Reading an Antibody Interface on a Bacterial Pleckstrin Homology Domain Protein

The target is a pleckstrin homology domain-containing protein from the bacterial family Mycobacteriaceae.

Target sequence: MAELRRDGDQLEVRLTVTEKIAGLRGNIRVPASAVAAVAVADQPLSAVAGVRAPGLHLPGRTKIGTWRHAGRKTFAVARRGVPAIRVDLVGQRYDRLVISQPDAATVAEALG

Starting antibody, VH and VL, each chain numbered sequentially: VH: EVKLVESGGGLGQPGGSLRLSCATSGFNVGFLRMNWARQPPGKALEWLGFIRSSNRGSTTEYSASVKGRFTISRDNSQGILYLQMNTLRAEDSATYYCARTFFQSLDYWGQGTSVTVSS VL: DVLMTQTPLSLPVSLGDQASISCRFSQSLLKSNGNIEVEWYLQKSGQSPKLLIYKSSSRASGVPDRFSGSGSGTDFTLKISRVEAEDLGVYYCFQGSKTPYTFGGGTKLEIK

Co-folded model of the target and the binder:
Amino acid sequence: MAELRRDGDQLEVRLTVTEKIAGLRGNIRVPASAVAAVAVADQPLSAVAGVRAPGLHLPGRTKIGTWRHAGRKTFAVARRGVPAIRVDLVGQRYDRLVISQPDAATVAEALG
Amino acid sequence: EVKLVESGGGLGQPGGSLRLSCATSGFNVGFLRMNWARQPPGKALEWLGFIRSSNRGSTTEYSASVKGRFTISRDNSQGILYLQMNTLRAEDSATYYCARTFFQSLDYWGQGTSVTVSS
Amino acid sequence: DVLMTQTPLSLPVSLGDQASISCRFSQSLLKSNGNIEVEWYLQKSGQSPKLLIYKSSSRASGVPDRFSGSGSGTDFTLKISRVEAEDLGVYYCFQGSKTPYTFGGGTKLEIK
Repeated sequence: MAELRRDGDQLEVRLTVTEKIAGLRGNIRVPASAVAAVAVADQPLSAVAGVRAPGLHLPGRTKIGTWRHAGRKTFAVARRGVPAIRVDLVGQRYDRLVISQPDAATVAEALG
Repeated sequence: EVKLVESGGGLGQPGGSLRLSCATSGFNVGFLRMNWARQPPGKALEWLGFIRSSNRGSTTEYSASVKGRFTISRDNSQGILYLQMNTLRAEDSATYYCARTFFQSLDYWGQGTSVTVSS
Repeated sequence: DVLMTQTPLSLPVSLGDQASISCRFSQSLLKSNGNIEVEWYLQKSGQSPKLLIYKSSSRASGVPDRFSGSGSGTDFTLKISRVEAEDLGVYYCFQGSKTPYTFGGGTKLEIK
């Protein structure tokens, strides 16, 4: 599964090979200074708004890739039944990350 | 860009009170864990406490040296973090810093504001 | 509470020397995953502290590879393989695993 992890002063979304293919995107790295807010989304699919552009959408199950809504871009690896870490960003290619992880609450607490 | 700027330091009286402010920009002070620390002149850094994200109920934790005397709060609409310092003592004389959390690190610090409590 | 002993308090060196700074806990802070997260900060004169090492051995972004962290259990070490003038200042170890969080007493790295 995808992992939101620290690499120095960078926040990294590390993707599996399958997720890179599904989302048409490599790993994402953003600086710590770009992190504006952190929350846990217990309903991860609902936290990913808008239209797919591009990525994998299995309705009711999985969203992987880029979503666009109201001029904002979200990168998602969102899976039904797996809480996600939601990270709001400033001045980056994506405005939001939504990353499902089994330990989402622990990672969100550590992140900030 | 991330910025933190402390203010409100100065002279205090033993038993008195001061309130320090930390103006923040470049992030949402209400949705990141925020810390206060201090450094007496010529001495080591001391962590004082933090306030958690609103997503986690804005709960606070304090060091034993200030618990019951100091209170951390914030105004999310103005982006300001506060340290209310009550029952001041001479040993509270220090430079006070605010700092934000990135994972288990304090990644951005303000420049500090000096507090002197006369004996 | 976790007590942290940092040694030495003062470390006079010549430029190009190796420097070693120790940090010891009063008790093990082993998490269920086997990690104790010790961090190292450098505070230069008149400045706020800056992160050097996180997770005991990982360098923060932009930190030269002459800095290395190591250790396990209750004993942790920061090493500088060849001290440069920009490395002078006060070093602090820090634990953010158990509240109240603690800094070590500091080690002043200074020219002989």

The structures and binding effects described here are all computed, not measured; plausible as they are, they remain predictions.

1. Step 1 makes two VH mutations in the starting design, N28D in CDR-H1 and Q104Y in CDR-H3. Asn28 forms a backbone-to-backbone hydrogen bond with the target's Ala36, while Gln104 only grazes the target's Arg6 and Ala110. In our computational screen, N28D with Q104Y is predicted to strengthen binding, so the pair is carried forward. Asp28 keeps the Ala36 bond. Tyr104 now packs against Ala110 and bonds to it backbone to backbone, perhaps because its larger ring offers more surface. The two contributions cannot be separated.

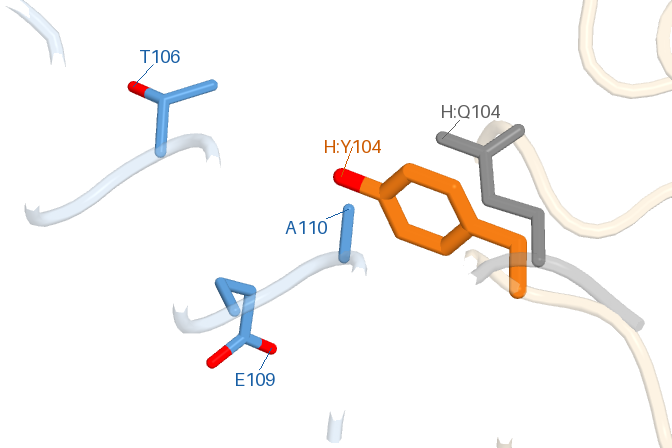
VH Q104Y in close-up, with the old side chain in gray, the new one in orange and the target's Thr106, Glu109 and Ala110 in blue. The close-ups each come from a single predicted structure, whose polar contacts are dashed; a bond that most other predictions lack is treated as absent in the text.

2. Step 2 adds VH R33N and VL S61N to the best design so far. Arg33, in CDR-H1, forms a salt bridge with the target's Glu109, hydrogen-bonds to that residue's backbone, and pairs backbone to backbone with Gly112. Ser61, in CDR-L2, hydrogen-bonds to the target's Asp9, including its backbone. From what the model says, R33N with S61N likely diminishes binding by a large margin, and both are dropped. Asn33 still reaches the Glu109 backbone and Gly112, but the salt bridge is gone, as expected of an uncharged side chain. Asn61 keeps only part of the Asp9 bonding.

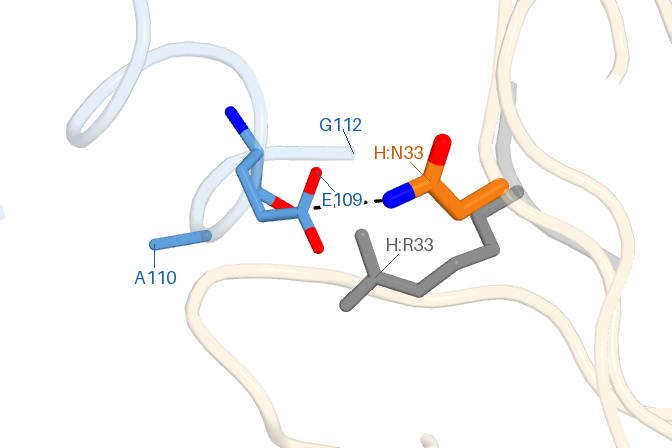
VH R33N beside the target's Glu109, Ala110 and Gly112.

3. Step 3 tries VH D28P and R33Q, both in CDR-H1. Asp28 holds its backbone bond to the target's Ala36, and Arg33 its salt bridge to Glu109. Should the binder carry D28P and R33Q, its affinity for the target is predicted to fall steeply; the best design so far stands. The model settles on no reliable placement for either new residue, so there are no contacts to compare. One likely factor is that glutamine, being neutral, cannot replace arginine's charge opposite Glu109.

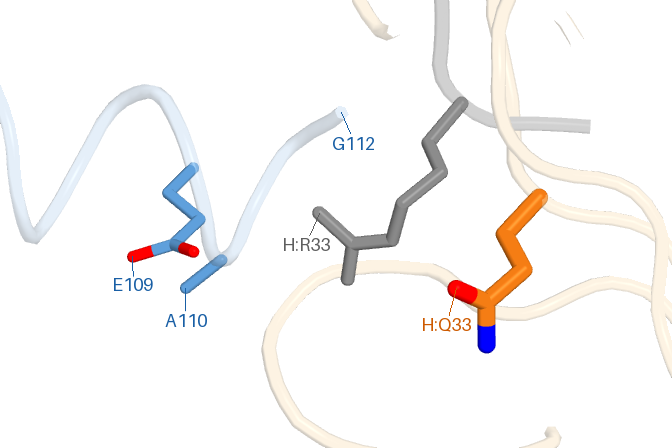
VH R33Q beside the target's Glu109, Ala110 and Gly112.

4. Step 4 pairs VH L32P in CDR-H1 with VH S105T in CDR-H3. Leu32 packs against the target's Ala36, Ala37 and Val38; Ser105 hydrogen-bonds to the target's Arg6. In our computational screen, L32P with S105T is predicted to weaken binding greatly, and neither is kept. Thr105 retains the Arg6 bond and also packs there. Pro32 merely skims Leu111 and Gly112, while neighboring Asp28 loses its bond to Ala36 and Phe27 its packing there. Proline's rigidity probably disturbs the loop.

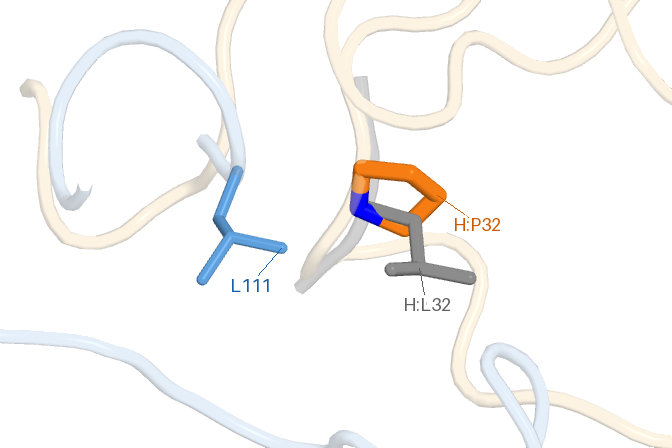
VH L32P near the target's Leu111, with the old binder laid onto the new pose.

5. Step 5 combines VH F102D in CDR-H3 with VL S61G in CDR-L2. Phe102 packs against the target's Arg6, Asp9, Leu11, Ala32 and Leu111, and Ser61 hydrogen-bonds to Asp9. From what the model says, F102D with S61G likely diminishes binding severely, so the best design so far is unchanged. Neither new residue has a dependable modelled position. A small, charged aspartate is probably a poor stand-in for a large aromatic ring against Leu11, Ala32 and Leu111.

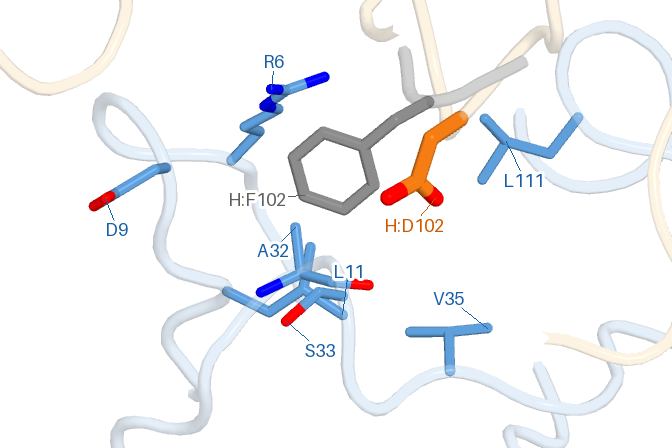
VH F102D among the target's Arg6, Asp9, Leu11, Ala32, Ser33, Val35 and Leu111.

6. Step 6 returns to two positions already seen, with VH R33D and VL S61A. Arg33 carries the salt bridge to the target's Glu109, and Ser61 the hydrogen bonds to Asp9. Should the binder carry R33D and S61A, its affinity for the target is predicted to fall sharply; both are set aside. The new contacts cannot be read with confidence. Asp33 would put a negative charge near the negative Glu109, a likely source of repulsion.

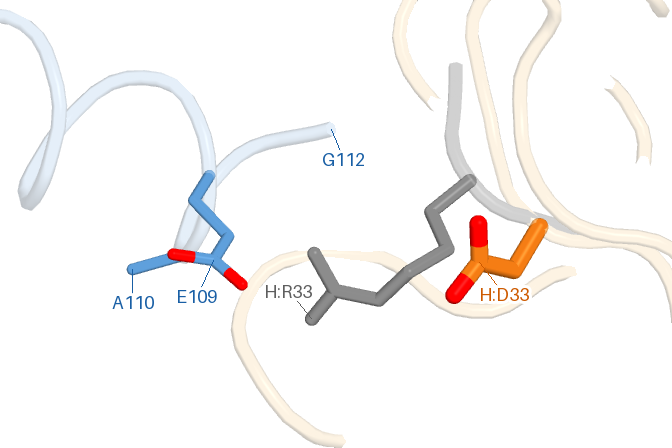
VH R33D beside the target's Glu109, Ala110 and Gly112.

7. Step 7 makes VH D28G and F31W, both in CDR-H1. Asp28 bonds to Ala36 through its backbone; Phe31 packs against the target's Ala37 and pairs backbone to backbone with Val38. In our computational screen, D28G with F31W is predicted to weaken binding by a wide margin, and the pair is rejected. Gly28 keeps its bond and Trp31 still packs on Ala37, but the Val38 pairing is lost. Nearby, Arg33 gives up its salt bridge to Glu109. Tryptophan's extra bulk may be hard to accommodate here.

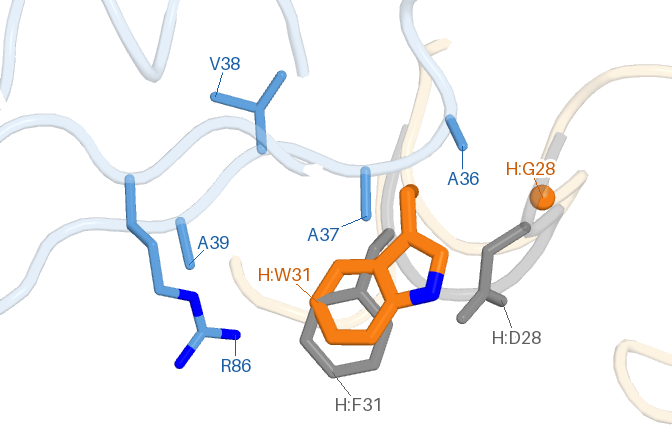
VH F31W and D28G near the target's Ala36, Ala37, Val38, Ala39 and Arg86.

8. Step 8 makes two conservative changes in CDR-H3, VH T101S and F102Y. Thr101 packs against the target's Gly112, and Phe102 against Arg6, Asp9, Leu11, Ala32 and Leu111. From what the model says, T101S with F102Y likely diminishes binding strongly; the best design so far remains. Ser101 has no lasting contact. Tyr102 keeps Arg6, Ala32 and Leu111 and gains hydrogen bonds to the backbones of Gln10 and Leu11, yet Phe27, Phe31 and Leu32 in CDR-H1 each lose a contact. The added polar hydroxyl may suit this largely greasy site poorly.

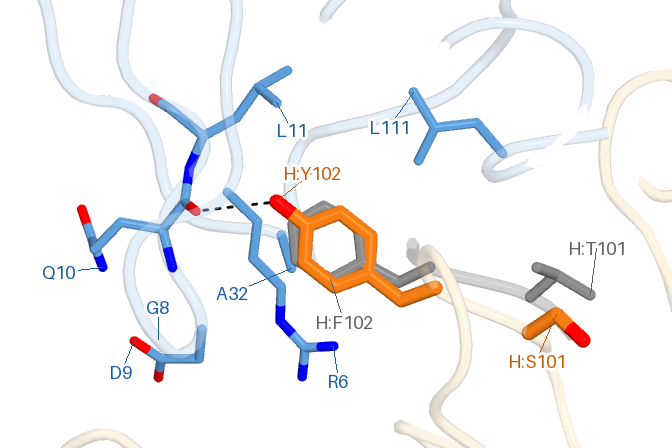
VH F102Y and T101S near the target's Arg6, Gly8, Asp9, Gln10, Leu11, Ala32 and Leu111.

9. Step 9 tests VH R52H in CDR-H2 with VH T101I in CDR-H3. Arg52 forms a salt bridge with the target's Glu109, and Thr101 packs against Gly112. Should the binder carry R52H and T101I, its affinity for the target is predicted to fall, plainly but less drastically than in the steps just before; neither is kept. Ile101 still packs on Gly112. His52 touches Glu109 without the salt bridge, plausibly because histidine is shorter and often uncharged.

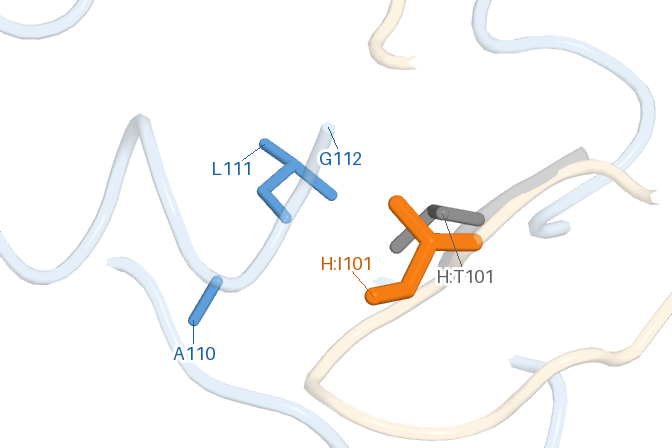
VH T101I near the target's Ala110, Leu111 and Gly112.

10. Step 10 joins VH F31Y in CDR-H1 to VH F102G in CDR-H3. Phe31 packs on the target's Ala37 and pairs with the Val38 backbone; Phe102 covers Arg6, Asp9, Leu11, Ala32 and Leu111. In our computational screen, F31Y with F102G is predicted to weaken binding greatly, and the best design so far holds. The model offers no trustworthy position for either replacement. Glycine has no side chain with which to restore Phe102's packing, which probably contributes.

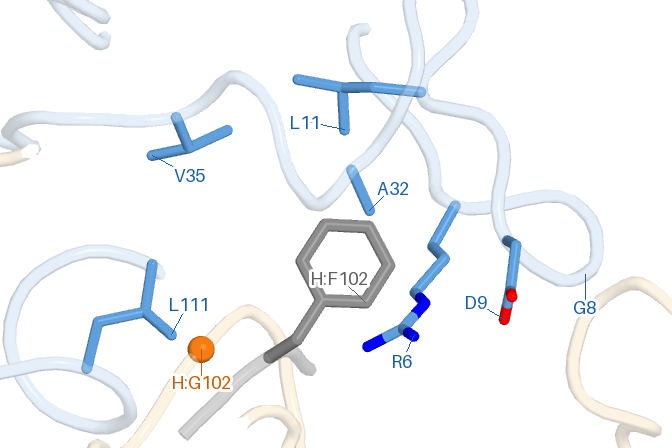
VH F102G near the target's Arg6, Gly8, Asp9, Leu11, Ala32, Val35 and Leu111.

11. Step 11 changes two more CDR-H3 residues, with VH F103E and S105F. Phe103 packs against the target's Arg5, Arg6, Leu11, Ala110 and Leu111, and its backbone bonds to Arg6, Ala110 and Leu111. Ser105 hydrogen-bonds to Arg6. From what the model says, F103E with S105F likely diminishes binding heavily, so both are discarded. No new contacts can be assigned confidently. Glutamate could in principle suit the arginines, but its charge is probably unwelcome beside Leu11, Ala110 and Leu111.

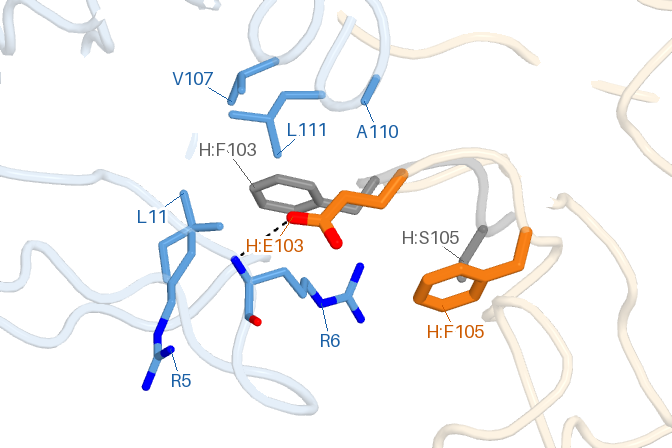
VH F103E and S105F near the target's Arg5, Arg6, Leu11, Val107, Ala110 and Leu111.

12. Step 12 makes VH Y104R and Y108T in CDR-H3. Tyr104 packs on the target's Ala110 and pairs with it backbone to backbone; Tyr108 packs on Ser33. Should the binder carry Y104R and Y108T, its affinity for the target is predicted to fall a long way, and the tyrosines stay. Arg104 still packs on Ala110 but loses the backbone pairing. Thr108 makes no stable contact, probably because it is much smaller than tyrosine.

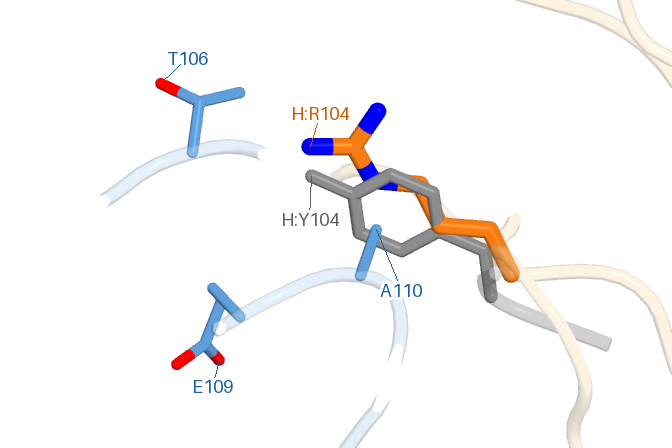
VH Y104R near the target's Thr106, Glu109 and Ala110.

13. Step 13 tries VH D28S with F31W in CDR-H1. Asp28 bonds to the target's Ala36 through its backbone, while Phe31 packs on Ala37 and pairs with Val38. In our computational screen, D28S with F31W is predicted to weaken binding strongly, and neither is adopted. Ser28 keeps its bond. Trp31 keeps both of Phe31's contacts and adds Ala39, but Arg33 loses its backbone pairing with Gly112. These mixed changes do not clearly explain so large a drop.

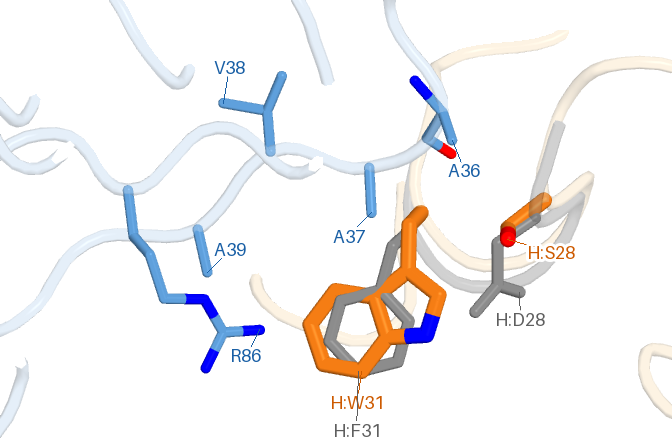
VH F31W and D28S near the target's Ala36, Ala37, Val38, Ala39 and Arg86.

14. Step 14 alters CDR-H2 with VH R52L and N55R. Arg52 forms its salt bridge with the target's Glu109; Asn55 packs on Ala39 and hydrogen-bonds to the backbone of Val40. From what the model says, R52L with N55R likely diminishes binding markedly, leaving the best design so far in place. The new residues' positions are too uncertain to interpret. Leucine, without a charge, cannot form the salt bridge, a probable part of the loss.

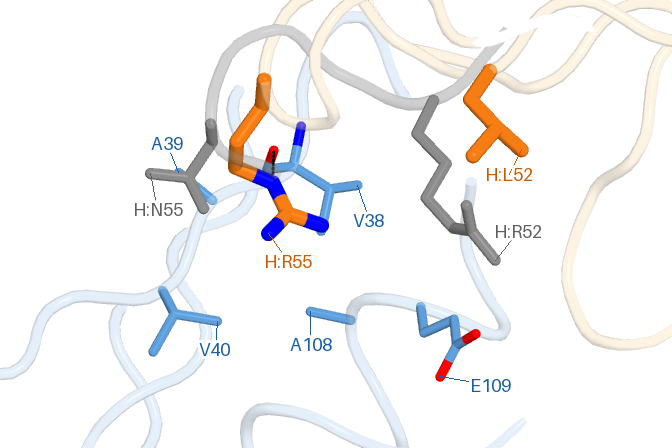
VH N55R and R52L near the target's Val38, Ala39, Val40, Ala108 and Glu109.

15. Step 15 pairs VH F103I in CDR-H3 with VL Y54M in the framework. Phe103 packs across the target's Arg5, Arg6, Leu11, Ala110 and Leu111. Tyr54 packs on Arg6 and Gly8 and hydrogen-bonds to the Gly8 backbone. Should the binder carry F103I and Y54M, its affinity for the target is predicted to fall steeply; both are abandoned. Again no contacts can be read with assurance. Isoleucine is greasy but smaller than phenylalanine and not aromatic, so it may cover less of this surface.

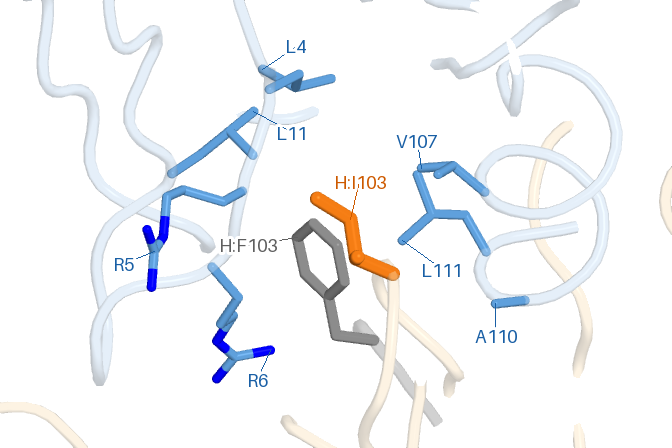
VH F103I near the target's Leu4, Arg5, Arg6, Leu11, Val107, Ala110 and Leu111.

16. Step 16 adds VH D107L in CDR-H3 and VL A60N in CDR-L2. Asp107 lightly brushes the target's Ala32, and Ala60 has no lasting contact. In our computational screen, D107L with A60N is predicted to strengthen binding, and the pair joins the best design so far. Leu107 still makes only slight contact, with Arg6, Asp9 and Ala32. Asn60 gains a hydrogen bond to the Asp9 backbone, likely because its side chain is polar where alanine's is not. VH Tyr108 also gains packing on Ala32 and a hydrogen bond to the Ser33 backbone. The model does not show which mutation matters more.

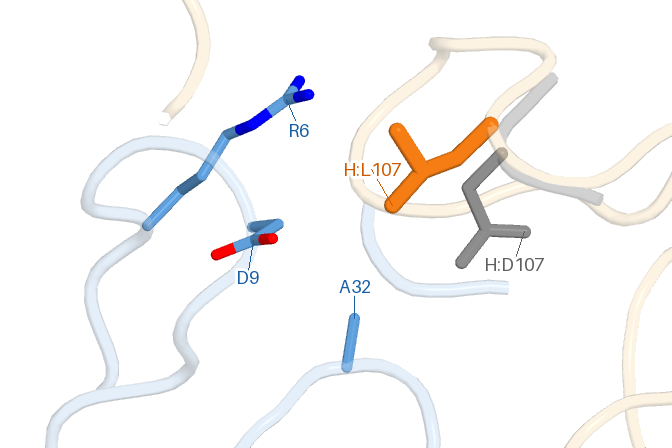
VH D107L near the target's Arg6, Asp9 and Ala32.

The overall best is the design from step 16, which carries VH N28D, Q104Y and D107L and VL A60N. It is predicted to bind far better than the starting antibody.

Final design: VH: EVKLVESGGGLGQPGGSLRLSCATSGFDVGFLRMNWARQPPGKALEWLGFIRSSNRGSTTEYSASVKGRFTISRDNSQGILYLQMNTLRAEDSATYYCARTFFYSLLYWGQGTSVTVSS VL: DVLMTQTPLSLPVSLGDQASISCRFSQSLLKSNGNIEVEWYLQKSGQSPKLLIYKSSSRNSGVPDRFSGSGSGTDFTLKISRVEAEDLGVYYCFQGSKTPYTFGGGTKLEIK

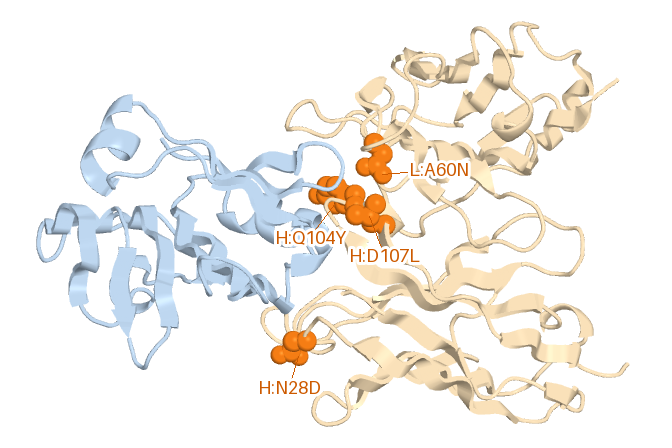
The whole final complex, with the target in pale blue, the binder in pale orange and the side chains that differ from the start shown as orange spheres.

What this target wants from a binder

Every step changes two residues at once, so these lessons are what the predictions favor, not proof about single positions. The center of the interface appears to be VH Phe102 and Phe103, which cover the target's Arg6, Leu11 and Leu111. The predictions favor large aromatic side chains there: every pair that replaces either one, even with tyrosine or isoleucine, is predicted to do much worse.

The target's Glu109 calls for positive charge. VH Arg33 and Arg52 both supply it, and no pair that swaps either for a neutral or negative residue, or for histidine, holds its ground. Along Ala36 to Val38, the predictions favor keeping Phe31 and Leu32; tryptophan or tyrosine at 31 and proline at 32 all appear in losing pairs. Position 28 meets the target through its backbone, and aspartate, glycine and serine all preserve that bond.

At the edges, tyrosine at VH 104 and 108 is favored for packing on Ala110 and Ser33. Near the target's Asp9, small polar VL residues look useful, with Asn60 and Ser61 both hydrogen-bonding to it, though Ser61 is only ever changed alongside a VH residue that matters in its own right. The things to avoid are charge or lost bulk in the aromatic center, lost positive charge opposite Glu109, and proline in CDR-H1.